Side-chain changes in a minibinder against a bacterial DM2 domain-containing protein

Target, a bacterial DM2 domain-containing protein: MANSALNQKLTPSRKLADVLGSSDPVSRAEAVKGLWDYVKKQDLQNPENRREILADDKLRPLFGKDKISMFEVGGIINSNLEGSKKSSGKKAA

Starting minibinder, 69 residues: DNLYADMTADEVREKTAELAAVMNVIFQEEIREAGEAERRDIEEEQEDFNQGLREERARLVAEAEAREQ

The site is largely helical, with a hydrophobic surface formed by target V32, W36, M70, F71 and V73 and bordered by target R28, K40, R50 and R51. The binder meets it with two helices and an N-terminal loop. All structures and binding outcomes here are computed, not measured. Each step mutates the parent, meaning the best design so far.

1. Q: Binder E45, in helix 2, forms salt bridges with target K40 and R50. What does E45Q do? A: Predicted affinity increases, and the mutation is carried forward. The glutamine lies against target W36 and hydrogen-bonds to target Q45, while binder D41 pairs with target R50. A neutral amide may suit this boundary between aromatic and polar surface.

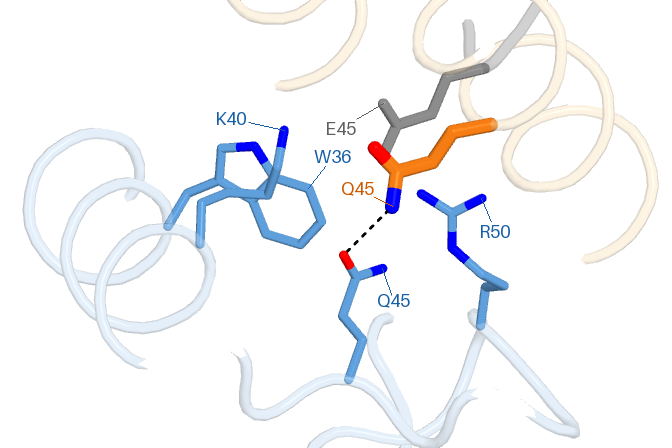
E45Q, with the old side chain in gray, the new one in orange, and target W36, K40, Q45 and R50 in blue. Each close-up shows one of several predicted models, with close polar atoms joined by dashes; the text goes by what most predictions agree on, which may be fewer bonds.

2. Q: Binder Q45 now touches target W36 and hydrogen-bonds to target Q45. How does Q45M compare? A: It ranks worse, so glutamine stays. Methionine contacts target W36 and R50 but loses the hydrogen bond, which suggests that packing alone is less useful here.

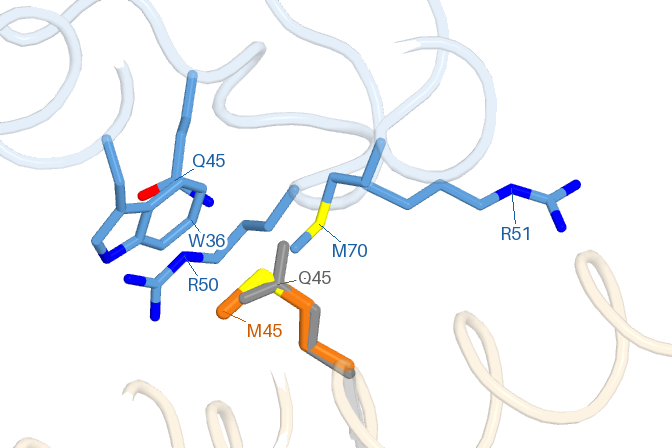
Q45M near target W36, Q45, R50, R51 and M70, with the old binder overlaid on the new pose.

3. Q: Binder L19, in helix 1, rests against target F71. What follows from L19N? A: The variant is predicted to bind worse and is set aside. Asparagine touches target G74 instead, and binder F27 shifts from target W36 to M70. A small polar side chain probably covers this hydrophobic patch poorly.

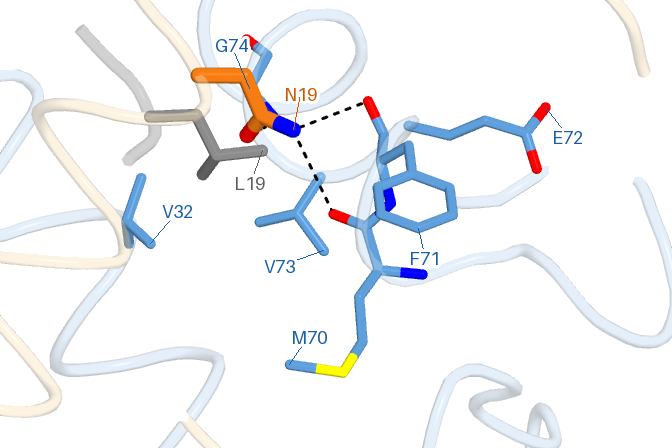
L19N beside target V32, M70, F71, V73 and G74.

4. Q: Binder E18, in helix 1, touches target L6 and pairs with target R28. What happens with the charge reversal E18R? A: It is predicted to be tolerated, without displacing the parent. The arginine sits near the like charge of target R28, but binder K15 no longer does, which may partly offset the cost.

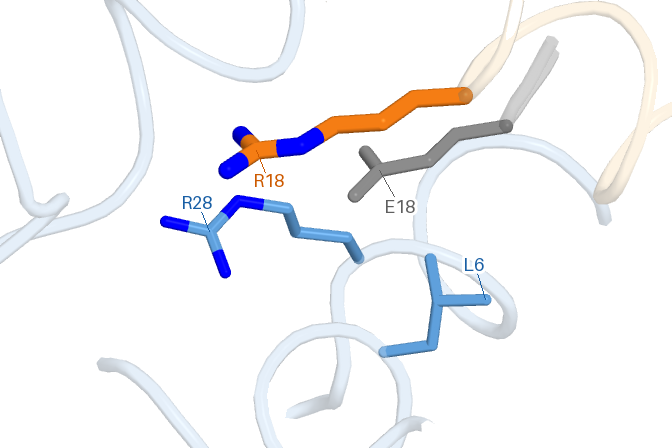
E18R with target L6 and R28.

5. Q: In helix 2, binder D48 packs and forms a salt bridge with target R51, while binder G52 only grazes target R51 and F71. How does D48Q+G52E fare? A: It ranks far worse and is dropped. No reliable bound arrangement emerges. Losing the salt bridge or crowding the space beside the glycine could be responsible, but the two cannot be separated.

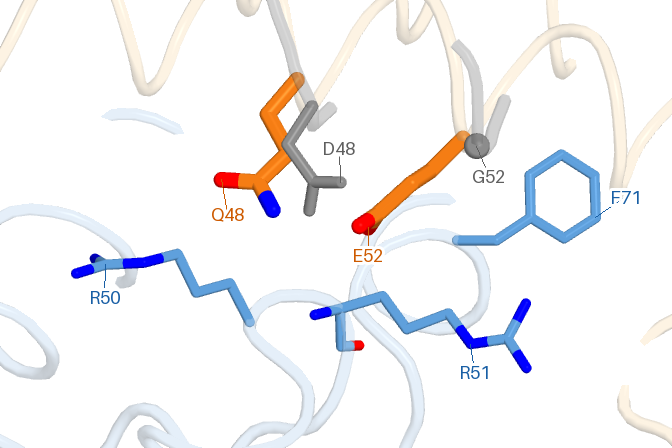
D48Q+G52E with target R50, R51 and F71.

6. Q: Binder E30, in helix 1, hydrogen-bonds to target W36 and pairs with target K40, though it lies near acidic target D37. What is the effect of E30R? A: Predicted affinity decreases, and glutamate stays. The arginine approaches target K40, probably turning attraction into repulsion. Binder F27 and Q45 also lose their packing against target W36, and binder E18 its salt bridge.

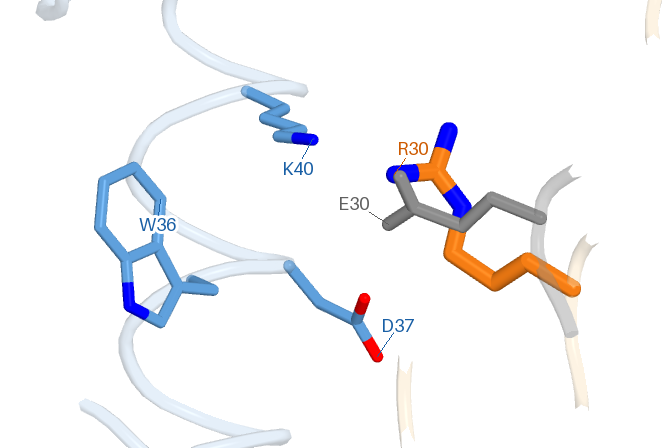
E30R beside target W36, D37 and K40.

7. Q: Binder K15, in helix 1, lies near target R28, and binder E56, in helix 2, leans on target F71. What does K15W+E56W bring? A: The rank is about the same, so the parent remains. Binder W15 reaches target N78 and binder W56 keeps the contact with target F71. Losses elsewhere, at target V32, W36 and Q45, may cancel any gain.

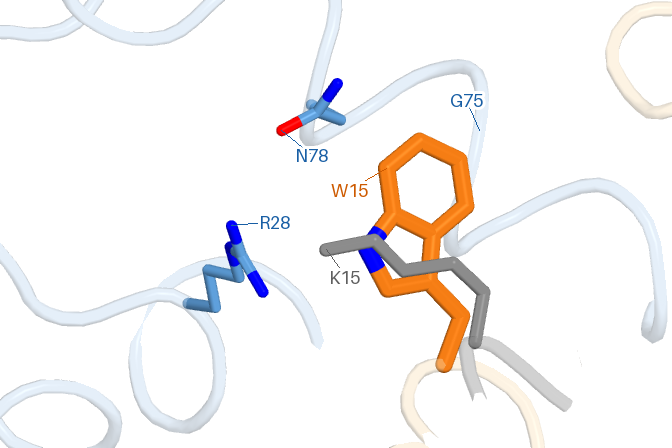
K15W with target R28, G75 and N78.

8. Q: Binder D1, in the loop, just brushes target E72, while binder F49, in helix 2, sits against target M70 and F71. What about D1S+F49L? A: The pair is predicted to be very damaging and is not kept. The binder can no longer be placed with confidence. Loss of the aromatic ring is a plausible cause, although this step isolates neither mutation.

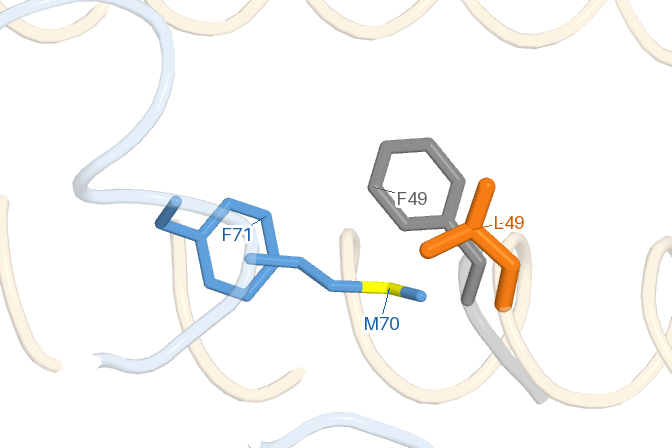
F49L beside target M70 and F71.

9. Q: Binder E55, in helix 2, forms a salt bridge with target R51. What does E55D change? A: It is predicted to be harmless but is not adopted. The shorter acid has no consistent target contact. This bridge seems dispensable, perhaps because binder D48 also pairs with target R51.

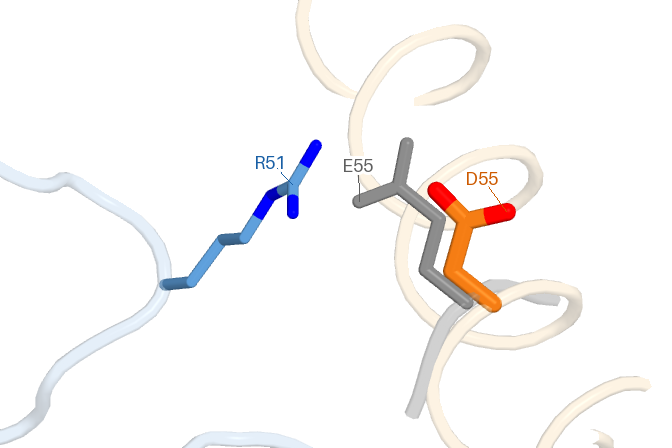
E55D with target R51.

10. Q: Binder L3, in the loop, contacts target E72. How does L3Y fare? A: Predicted affinity increases greatly, and this becomes the parent. Tyrosine lies over target G74 and G75 and hydrogen-bonds to target N78. Glycines leave a helix backbone exposed, which likely gives the flat ring a good seat.

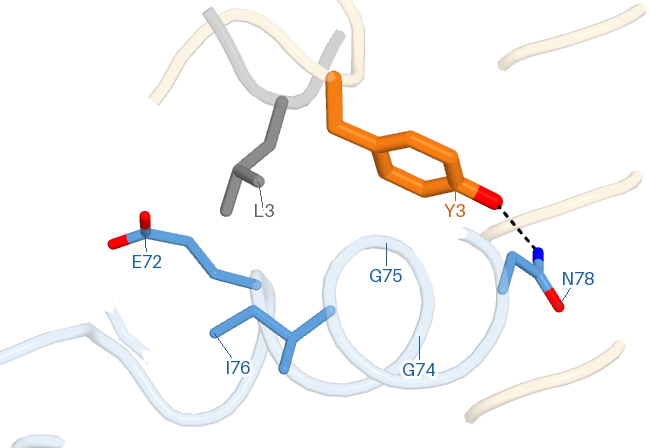
L3Y near target E72, G74, G75, I76 and N78.

11. Q: Binder L19 still rests against target F71. What does L19F do? A: Predicted affinity is essentially unchanged, and leucine stays. Phenylalanine touches target F71 and V73, but binder Y4 loses its hydrogen bond to the target F71 backbone, possibly an even trade.

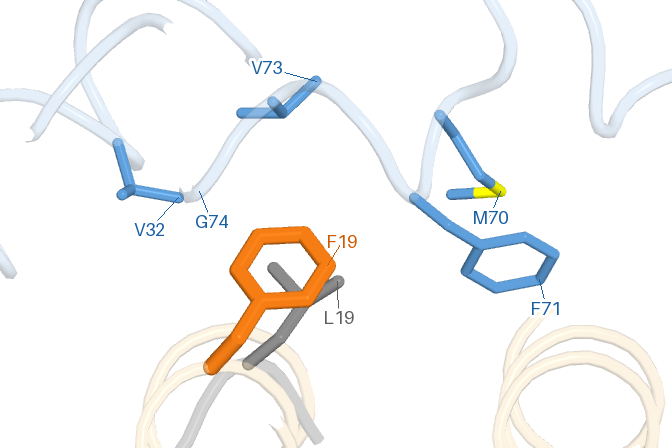
L19F among target V32, M70, F71, V73 and G74.

12. Q: Binder D1 makes only glancing contact with target K65 and E72. What happens with D1S alone? A: It is predicted to be helpful and is carried forward. Serine finds no lasting partner, and binder Y3 loses its hydrogen bond to target N78, so the contacts do not explain the gain. The result points to F49L as the problem in step 8, although the parent differed.

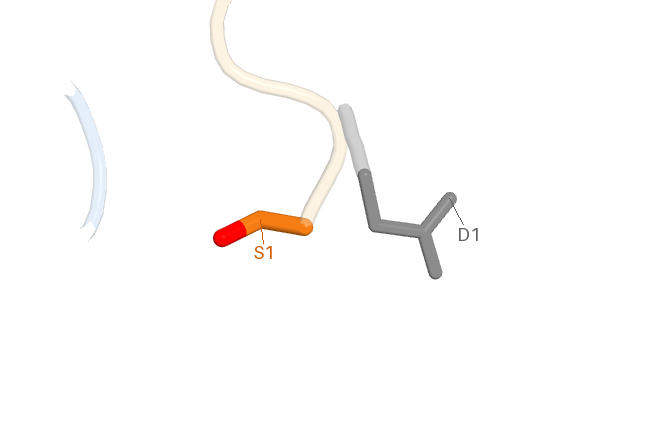
D1S, with the old binder overlaid on the new pose and no target residue close enough to draw.

13. Q: Binder L53, in helix 2, packs against target F71. How does L53Y compare? A: It is predicted to bind far worse and is discarded. Tyrosine still touches target F71, while binder D48 loses its packing with target R51. The rigid, bulky ring may disturb how helix 2 sits, though the contacts change little for so large a drop.

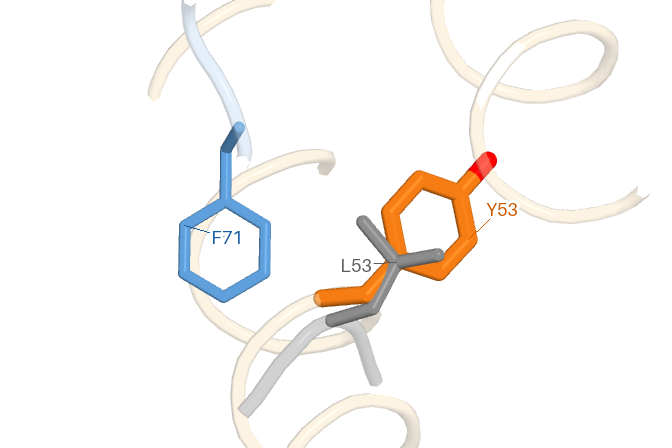
L53Y beside target F71.

14. Q: With S1 now in the binder, its L19 again contacts target F71. What does L19F do in this parent? A: It ranks about level and is not kept. The ring reaches target M70, F71, V73 and G74, but binder Y3 leaves target G74 and binder Y4 loses its hydrogen bond. Broader contact here seems to come at the loop's expense.

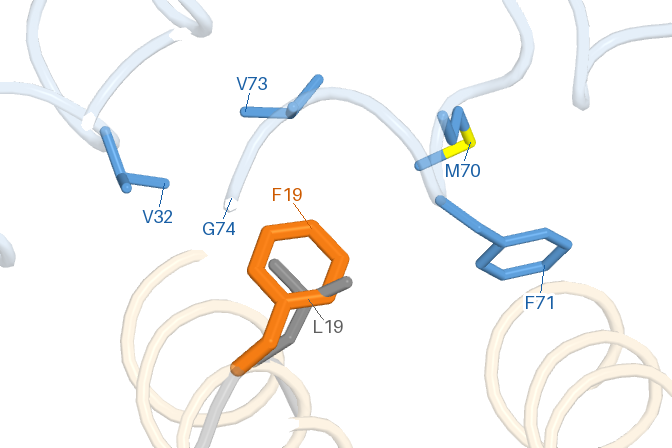
L19F with target V32, M70, F71, V73 and G74.

15. Q: Binder F27, in helix 1, lies against target W36. What follows from F27I? A: Predicted affinity decreases sharply, so phenylalanine stays. The modelled complex is too uncertain to assign contacts. A shorter, branched side chain probably cannot replace ring-to-ring packing, despite being hydrophobic.

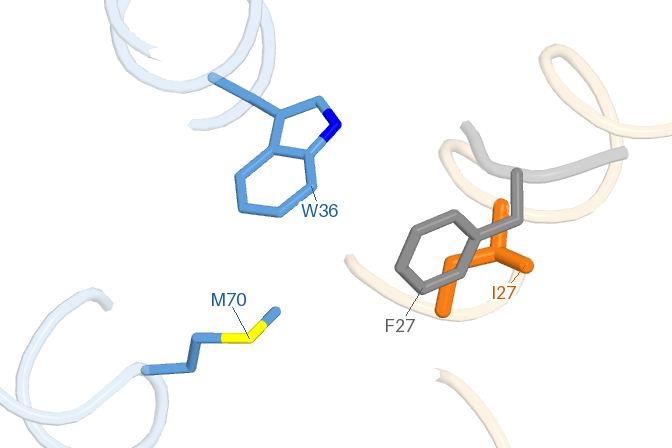
F27I near target W36 and M70.

16. Q: Binder V22, in helix 1, touches target A29 and V32, and binder L53 touches target F71. How does V22I+L53M fare? A: The pair is predicted to be advantageous, and both are kept. Isoleucine retains the valine's contacts and adds target L6, methionine stays on target F71, and binder L19 gains target V73. A slightly larger side chain at 22 and a flexible one at 53 may fit more snugly, but neither can be credited alone.

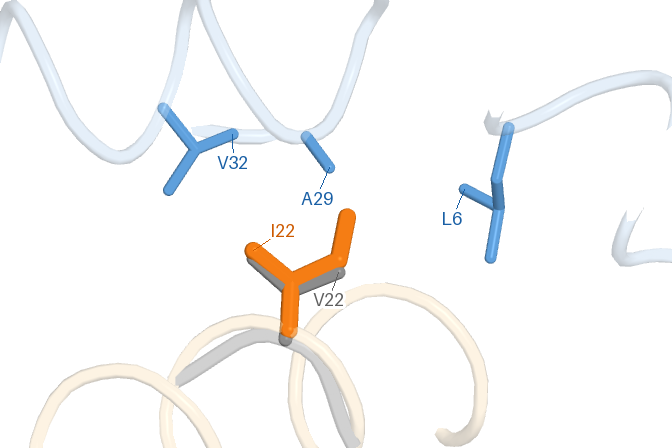
V22I with target L6, A29 and V32.

17. Q: Binder Y3 covers target G74, G75 and N78. What is the effect of Y3K? A: It is predicted to be harmful, and tyrosine stays. Lysine touches only target G75, suggesting that a slender charged chain cannot cover this surface as a ring does.

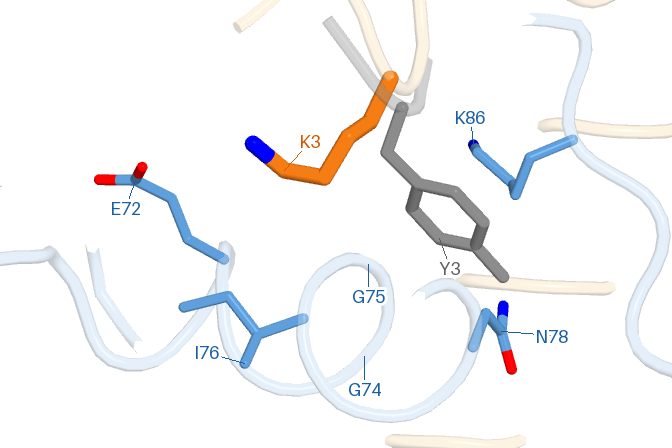
Y3K near target E72, G74, G75, N78 and K86.

The best design overall carries D1S+L3Y+V22I+E45Q+L53M. It ranks far better than the start, and its interface is predicted with confidence.

Final sequence: SNYYADMTADEVREKTAELAAIMNVIFQEEIREAGEAERRDIEEQQEDFNQGMREERARLVAEAEAREQ

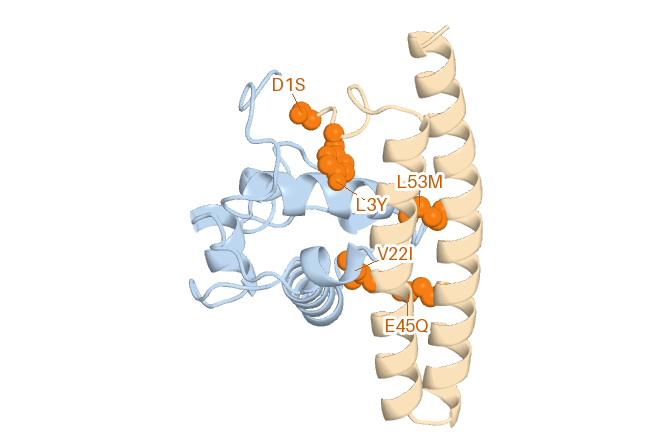
The whole final complex, with the target in pale blue, the binder in pale orange and the side chains that differ from the start as orange spheres.

The predictions favor a hydrophobic core built around target W36 and F71. Binder M23, I26 and F27 cover the tryptophan, while binder L19, F49 and M53 gather around the phenylalanine. An aromatic ring is favored at binder position 27 and probably at 49. Position 19 accepts leucine or phenylalanine, and isoleucine at 22 is favored together with methionine at 53.

Around that core, the predictions favor tyrosine at binder position 3, over target G74 and G75, with serine at 1 and glutamine at 45. They also favor keeping the acid at 30 and the D48 and G52 combination near target R51. Binder positions 15, 18, 55 and 56 tolerate the changes tried. The changes to avoid are a small polar residue at 19, a positive charge at 3 or 30, methionine at 45, tyrosine at 53, and aliphatic replacements for the core phenylalanines.